# Side-chain changes in a minibinder against a Variovorax GAF domain-containing protein

The target is a GAF domain-containing protein from Variovorax.

Target sequence: MPQTIEALLADQGAQAVLAYLNARVPHRYTGIYKIRSDLVTSLYLHDKQGELIPENIAVVPFEASICPFVLRDGWFRTDDSSVDERFATHPGRDYTISYHGVPLLNASGAVAGTLCHFNFTAVPLPDDEFELLHQAALSLQVKLADVLG

Starting binder sequence: SPEVDSMKKDLILRLQILINYIKRAGDRVPQWFLKIFIKYAIKQLKSIAEKDSKMKKIYKKYKKRFLKLYDQDEIDLEGLIRTAEDLIRDIEAN

Predicted complex (target, then binder):
Amino acid sequence: MPQTIEALLADQGAQAVLAYLNARVPHRYTGIYKIRSDLVTSLYLHDKQGELIPENIAVVPFEASICPFVLRDGWFRTDDSSVDERFATHPGRDYTISYHGVPLLNASGAVAGTLCHFNFTAVPLPDDEFELLHQAALSLQVKLADVLG
Amino acid sequence: SPEVDSMKKDLILRLQILINYIKRAGDRVPQWFLKIFIKYAIKQLKSIAEKDSKMKKIYKKYKKRFLKLYDQDEIDLEGLIRTAEDLIRDIEAN
């Protein structure tokens, strides 16, 4: 077990950090996404099942993603979007059911991406695991500064 | 040491990102985010000081300043920016 996220990131890179984070939770996916104008594009994505990544989660339209919530609130979490009032008119309501995400900031301090766990069925995330996502994001945004732009 | 120089560079960038985020978002920056940031900034500074004895005084000084901010119910954003700016300056001078 790595002693810190910093050490794991330095030794094995971002994909290894995603695998480590994912192994701790029931969510199928853990990913790093970049906001690119009207699209949200995966930079790194870990699938717990190790399958080919579907295109519709590799690239997501911005307004159909969770990113508007993260930009507004500085993070976002839902155990179940299908019963979450914030999703009443959201296009992703019945697709990406569980989402727990934190911002990745660029050098100018803008939200340029997200680090998230998500799942196609409802799963909770304990508060200490959500805090760990924030911790990982602080390290990742430094390491990925060039790509986050 | 290249490893220590890289660690210092990473900490400086982390501090600069924080400063810029606060300038953009102001009071909208969540308090728990600021607390998480401070906790891990202290940890990173400790790691540097363990590998660079010149950084031990800097670690002790800024641990105290950061913990004073951390213990506030509503963290003084101007104080946090000043602390981050002072720390960047001290790292670059060493």

Every structure and effect described here comes from a computed prediction, not a measurement.

## I36F

Scoring I36F against the target places its predicted binding far below that of the starting sequence, which remains the working design. I36, on the binder's second helix, rests against target E131 and H134. The mutant cannot be placed reliably, so its contacts are unknown. One plausible reading is that a rigid aromatic ring is too bulky for the space isoleucine occupies.

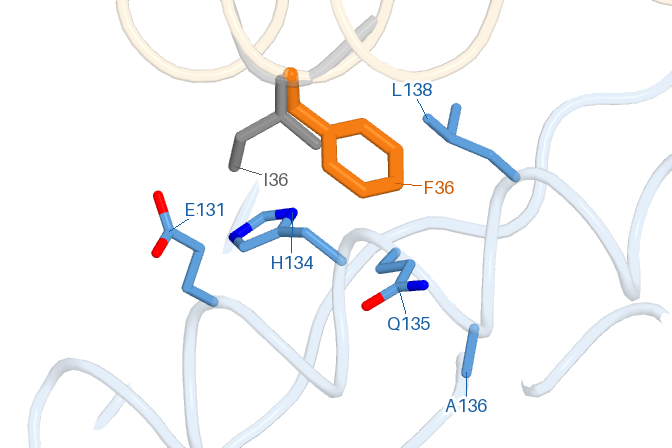
I36F overlaid on the earlier design's pose, with the old side chain in gray, the new one in orange and target residues, including E131, H134 and L138, in blue. Dashes in these pictures mark polar contacts in a single prediction; only those that persist from model to model count as bonds in the text.

## F37L

F37L brings a predicted loss of affinity and is set aside. One step along the same binder helix, F37 makes a hydrophobic contact with target L138. Leucine is also hydrophobic, but it is smaller and may cover L138 less well. This is only an inference, since the mutant's position on the target is uncertain.

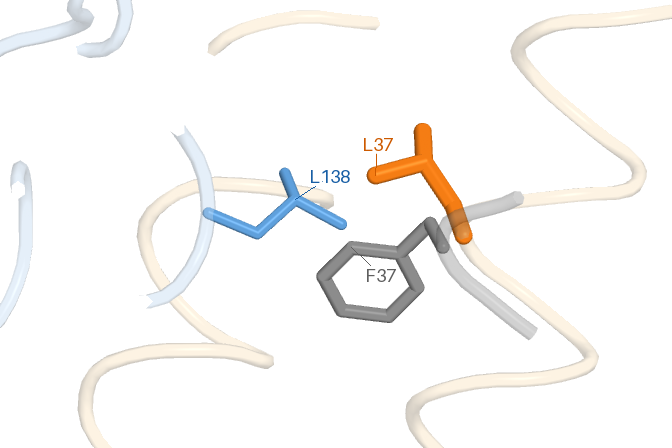
F37L beside target L138.

## F33L

The F33L form of the binder is expected to grip the target less tightly, so the working design is unchanged. Binder F33 lies a helical turn before F37 and also leans on target L138. Leucine may be a poor stand-in for the ring here, though there is no dependable model of the complex to show why.

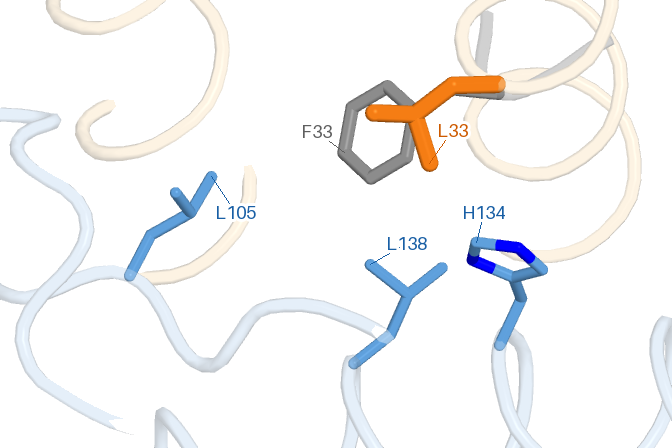
F33L with target L105, H134 and L138.

## L13F

Modelled with the target, the L13F mutant appears to be a far weaker binder, and it is dropped. L13, on the binder's first helix, meets target V142 in a pairing of two aliphatic side chains. The prediction settles on no trustworthy arrangement for the mutant. As at position 36, phenylalanine may demand more room than the site offers.

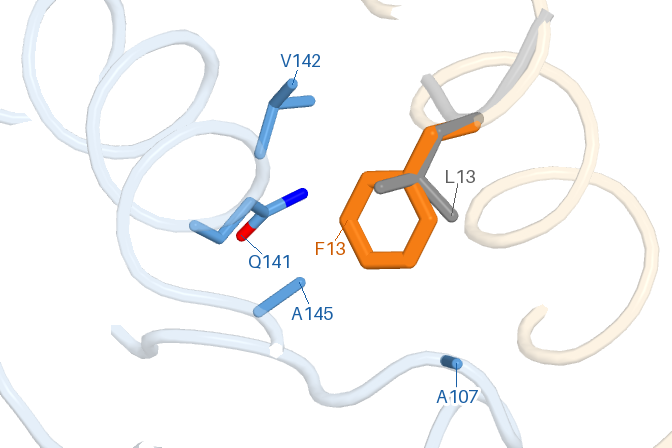
L13F superimposed on the earlier design's pose, near target A107, Q141, V142 and A145.

## A25R

In predicted binding, A25R ranks far above the working design and takes its place. A25, on the binder's first helix, has no lasting contact with the target. Arginine reaches across and hydrogen-bonds to the backbone of target L71 and R72.

Its long side chain ends in several hydrogen-bond donors, which suit backbone carbonyl oxygens. The gain probably comes from adding this anchor where there is no contact to sacrifice.

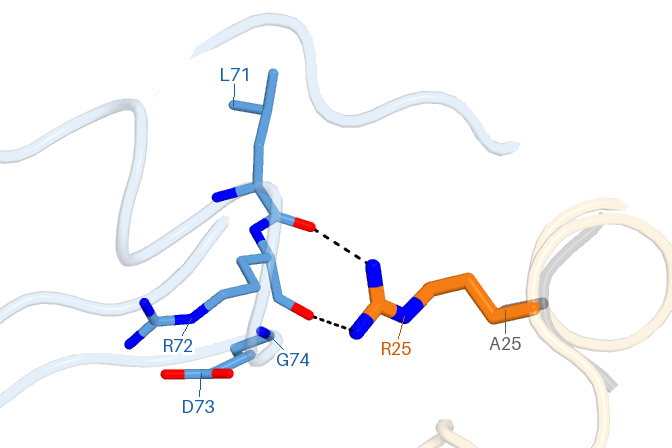
A25R alongside target L71, R72, D73 and G74.

## F33S

Added on top of A25R, F33S gives a predicted gain in affinity and is carried forward. The binder gives up the ring's contact with target L138, and serine only grazes target G74 and H134.

These contacts do not explain the gain. A small polar residue might let its neighbours settle better, but smaller is not automatically better, given the predicted loss with leucine. That mutant also lacks R25, so the two comparisons have different backgrounds.

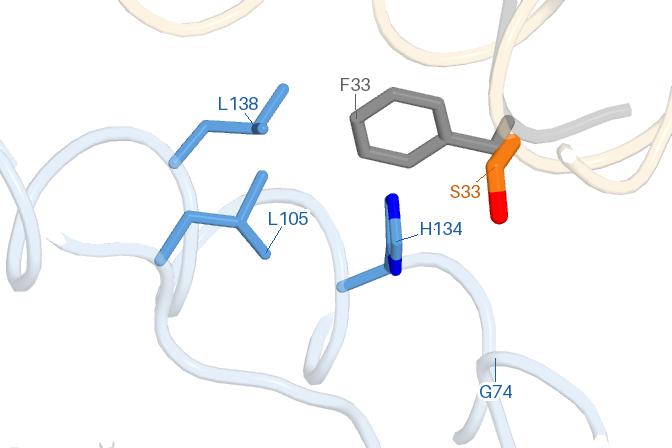
F33S among target G74, L105, H134 and L138.

## D10Q

With D10Q, the binder is predicted to hold the target less tightly, so D10 stays. In the working design, this first-helix aspartate touches target V142 and forms a salt bridge with target K143. Neutral glutamine keeps only the V142 contact, which suggests that the negative charge matters. Binder Y40 also moves its hydrogen bond from target Q135 to E6, so the effect may not be purely local.

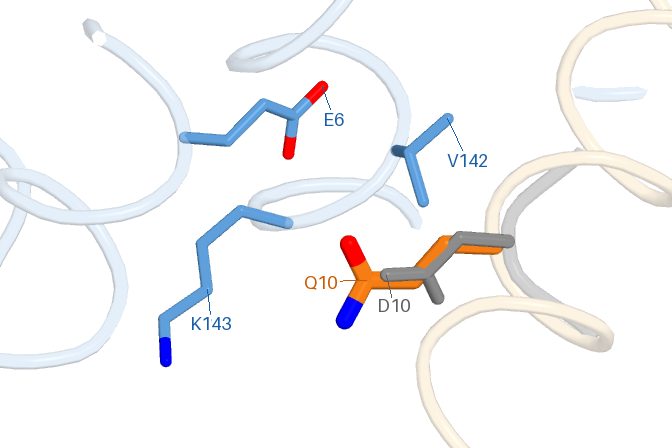
D10Q with target E6, V142 and K143.

## P30V

The modelled P30V mutant seems to bind more weakly and is not kept. P30 sits in the loop between the binder's first two helices, against target G74 and W75. Valine retains only W75. Meanwhile, binder W32 trades target W75 for E131, and binder Y21 loses target G109. Proline restricts the backbone, and it may hold this loop in a shape that positions the surrounding side chains.

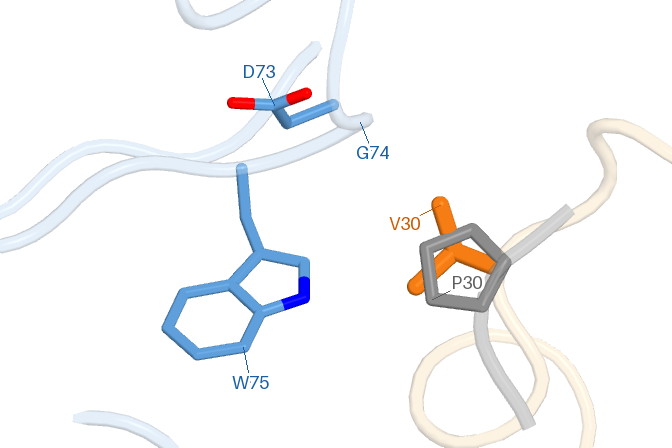
P30V next to target D73, G74 and W75.

## L67K

The prediction places L67K level with the working design, which keeps its leucine. Position 67 is on the binder's third helix, and neither residue engages the target consistently. That probably explains why even a switch from hydrophobic to charged makes little difference.

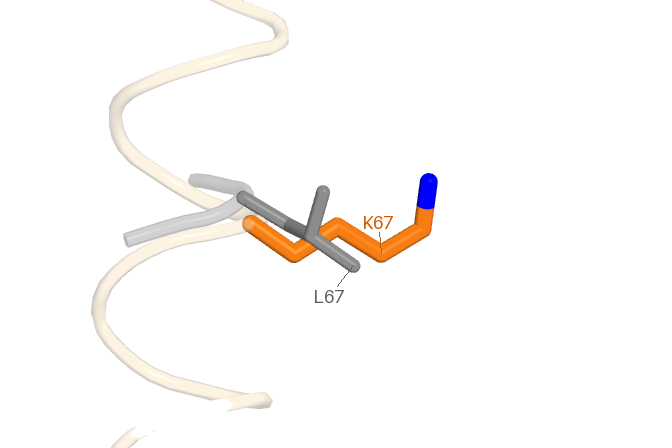
L67K, with no target residue near enough to be drawn.

## S33M

S33M leads to a loss of computed affinity, and serine remains. Where binder S33 just brushes target G74 and H134, methionine settles against target W75, P103 and H134. Elsewhere, binder W32 gains a contact with target E131, but binder K39 loses its salt bridge to E131 and binder R14 its hydrogen bond to target S139.

Filling this space may shift the binder enough to disrupt those polar pairs. More contact at one position need not improve the whole interface.

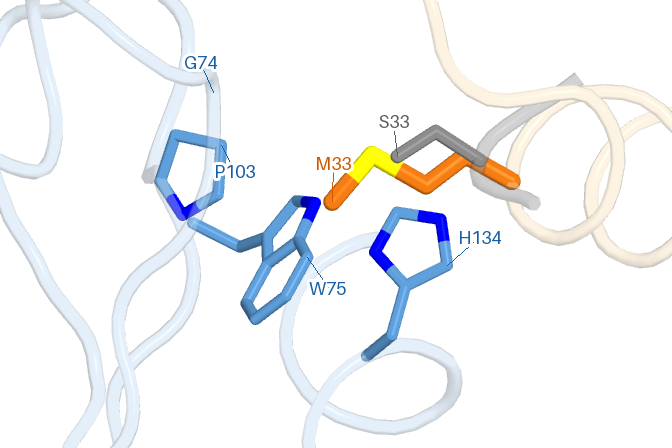
S33M with target G74, W75, P103 and H134.

## P30Y

The P30Y form is expected to grip the target far less tightly and is discarded. Tyrosine keeps the binder loop's contacts with target G74 and W75, and adds contact with target D73, including a hydrogen bond to its backbone. Further away, binder Y40 switches its hydrogen bond from target Q135 to S139, and binder Y21 again loses target G109.

The local gains would not lead you to expect this result. Together with P30V, it suggests that proline's control of loop shape matters more than extra contacts.

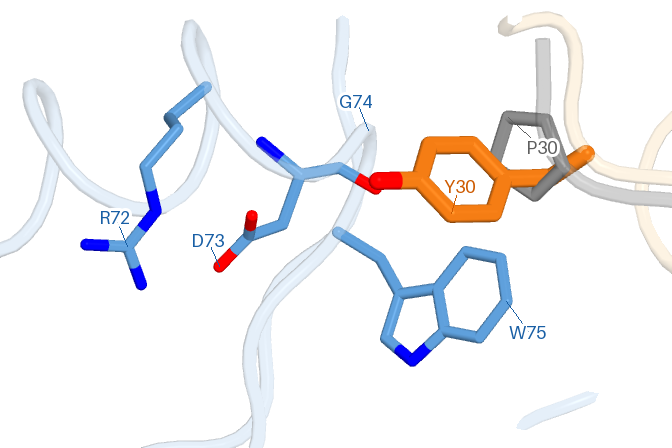
P30Y beside target R72, D73, G74 and W75.

## R24H

In the modelled complex, R24H looks like a weaker binder, so arginine is retained. R24, on the binder's first helix, hydrogen-bonds to both the backbone and side chain of target S108 and lies along target G109 and A110. Histidine touches only S108 and keeps just the backbone bond. It is probably too short to span this stretch of the target.

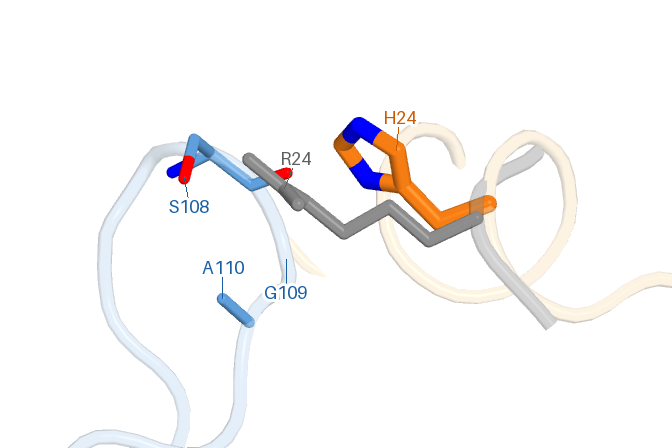
R24H with target S108, G109 and A110.

## R14A

R14A ranks above the working design in predicted binding and joins A25R/F33S. R14, on the binder's first helix, forms a salt bridge with target E6, touches L138 and hydrogen-bonds to S139. Alanine gives up all of this and only skims target V142.

The explanation may lie on the binder's second helix. Y40 leaves target Q135 to lie against L138 and S139, while I36 picks up Q135. Removing the long arginine plausibly lets that helix seat better.

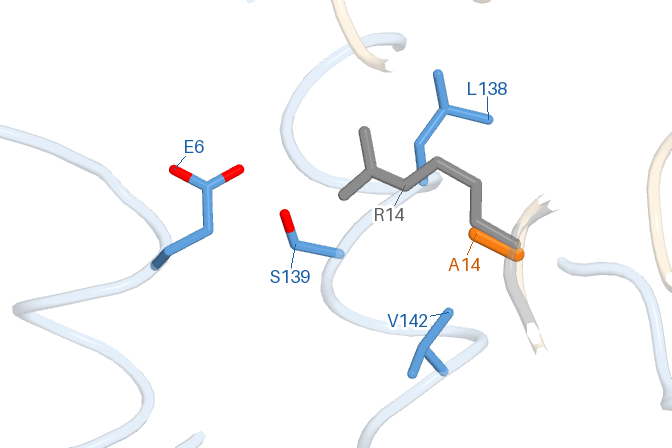
R14A with target E6, L138, S139 and V142.

## R28A

R28A leaves predicted affinity about the same and is not adopted. Neither arginine nor alanine makes a persistent target contact from this binder loop position. Unlike nearby R25, this arginine appears to contribute little to the interface.

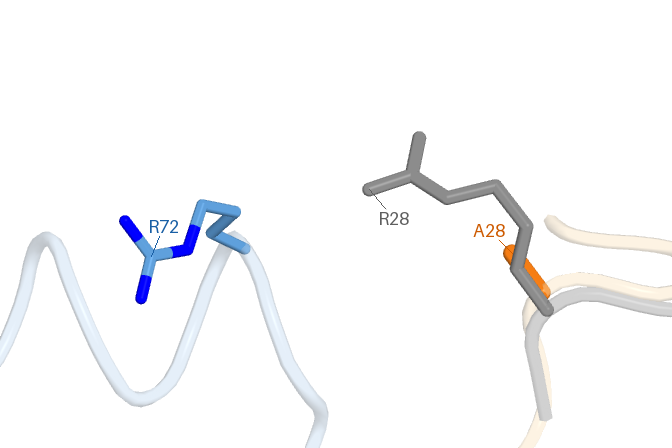
R28A near target R72.

## Q44K

The Q44K form is predicted to grip about as tightly as the working design, which keeps Q44. On the binder's second helix, glutamine touches target E6 and hydrogen-bonds to it, whereas lysine keeps the contact through a salt bridge. The added attraction may be offset by the cost of drawing charged groups away from water.

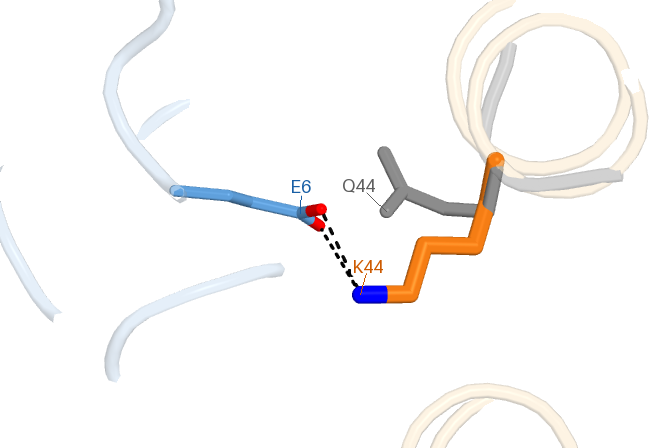
Q44K beside target E6.

## R14A/A25R/F33S

The best design of the series carries R14A/A25R/F33S. Its predicted binding is far better than that of the starting sequence, and its interface is modelled with confidence.

Final binder sequence: SPEVDSMKKDLILALQILINYIKRRGDRVPQWSLKIFIKYAIKQLKSIAEKDSKMKKIYKKYKKRFLKLYDQDEIDLEGLIRTAEDLIRDIEAN

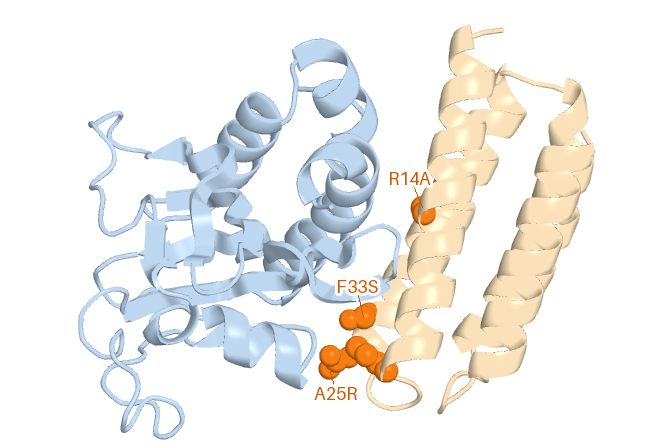
The whole final complex, with the target in pale blue, the binder in pale orange and the R14A/A25R/F33S side chains as orange spheres.

## What this target wants from a binder

On the binder's first helix, the predictions favor a negative charge at position 10 for target K143 and leucine at 13 against target V142. They also favor long arginines at 24 and 25, one lying along target G109 and A110 and the other bonding to the backbone of target L71 and R72. In the binder's loop, they prefer proline at 30, beside target W75.

On the second helix, they favor isoleucine at 36 against target E131 and H134, and phenylalanine at 37 against target L138. Either glutamine or lysine at 44 can serve target E6. Binder I17, N20, Y21, W32, K39 and Y40 also line the modelled interface, but their alternatives are untested.

The predictions argue against phenylalanine at binder positions 13 and 36, leucine at 37, histidine at 24, glutamine at 10, and valine or tyrosine at 30. They also caution against filling every gap: alanine is preferred to arginine at 14, and serine to phenylalanine or methionine at 33, although both small residues scarcely reach the target.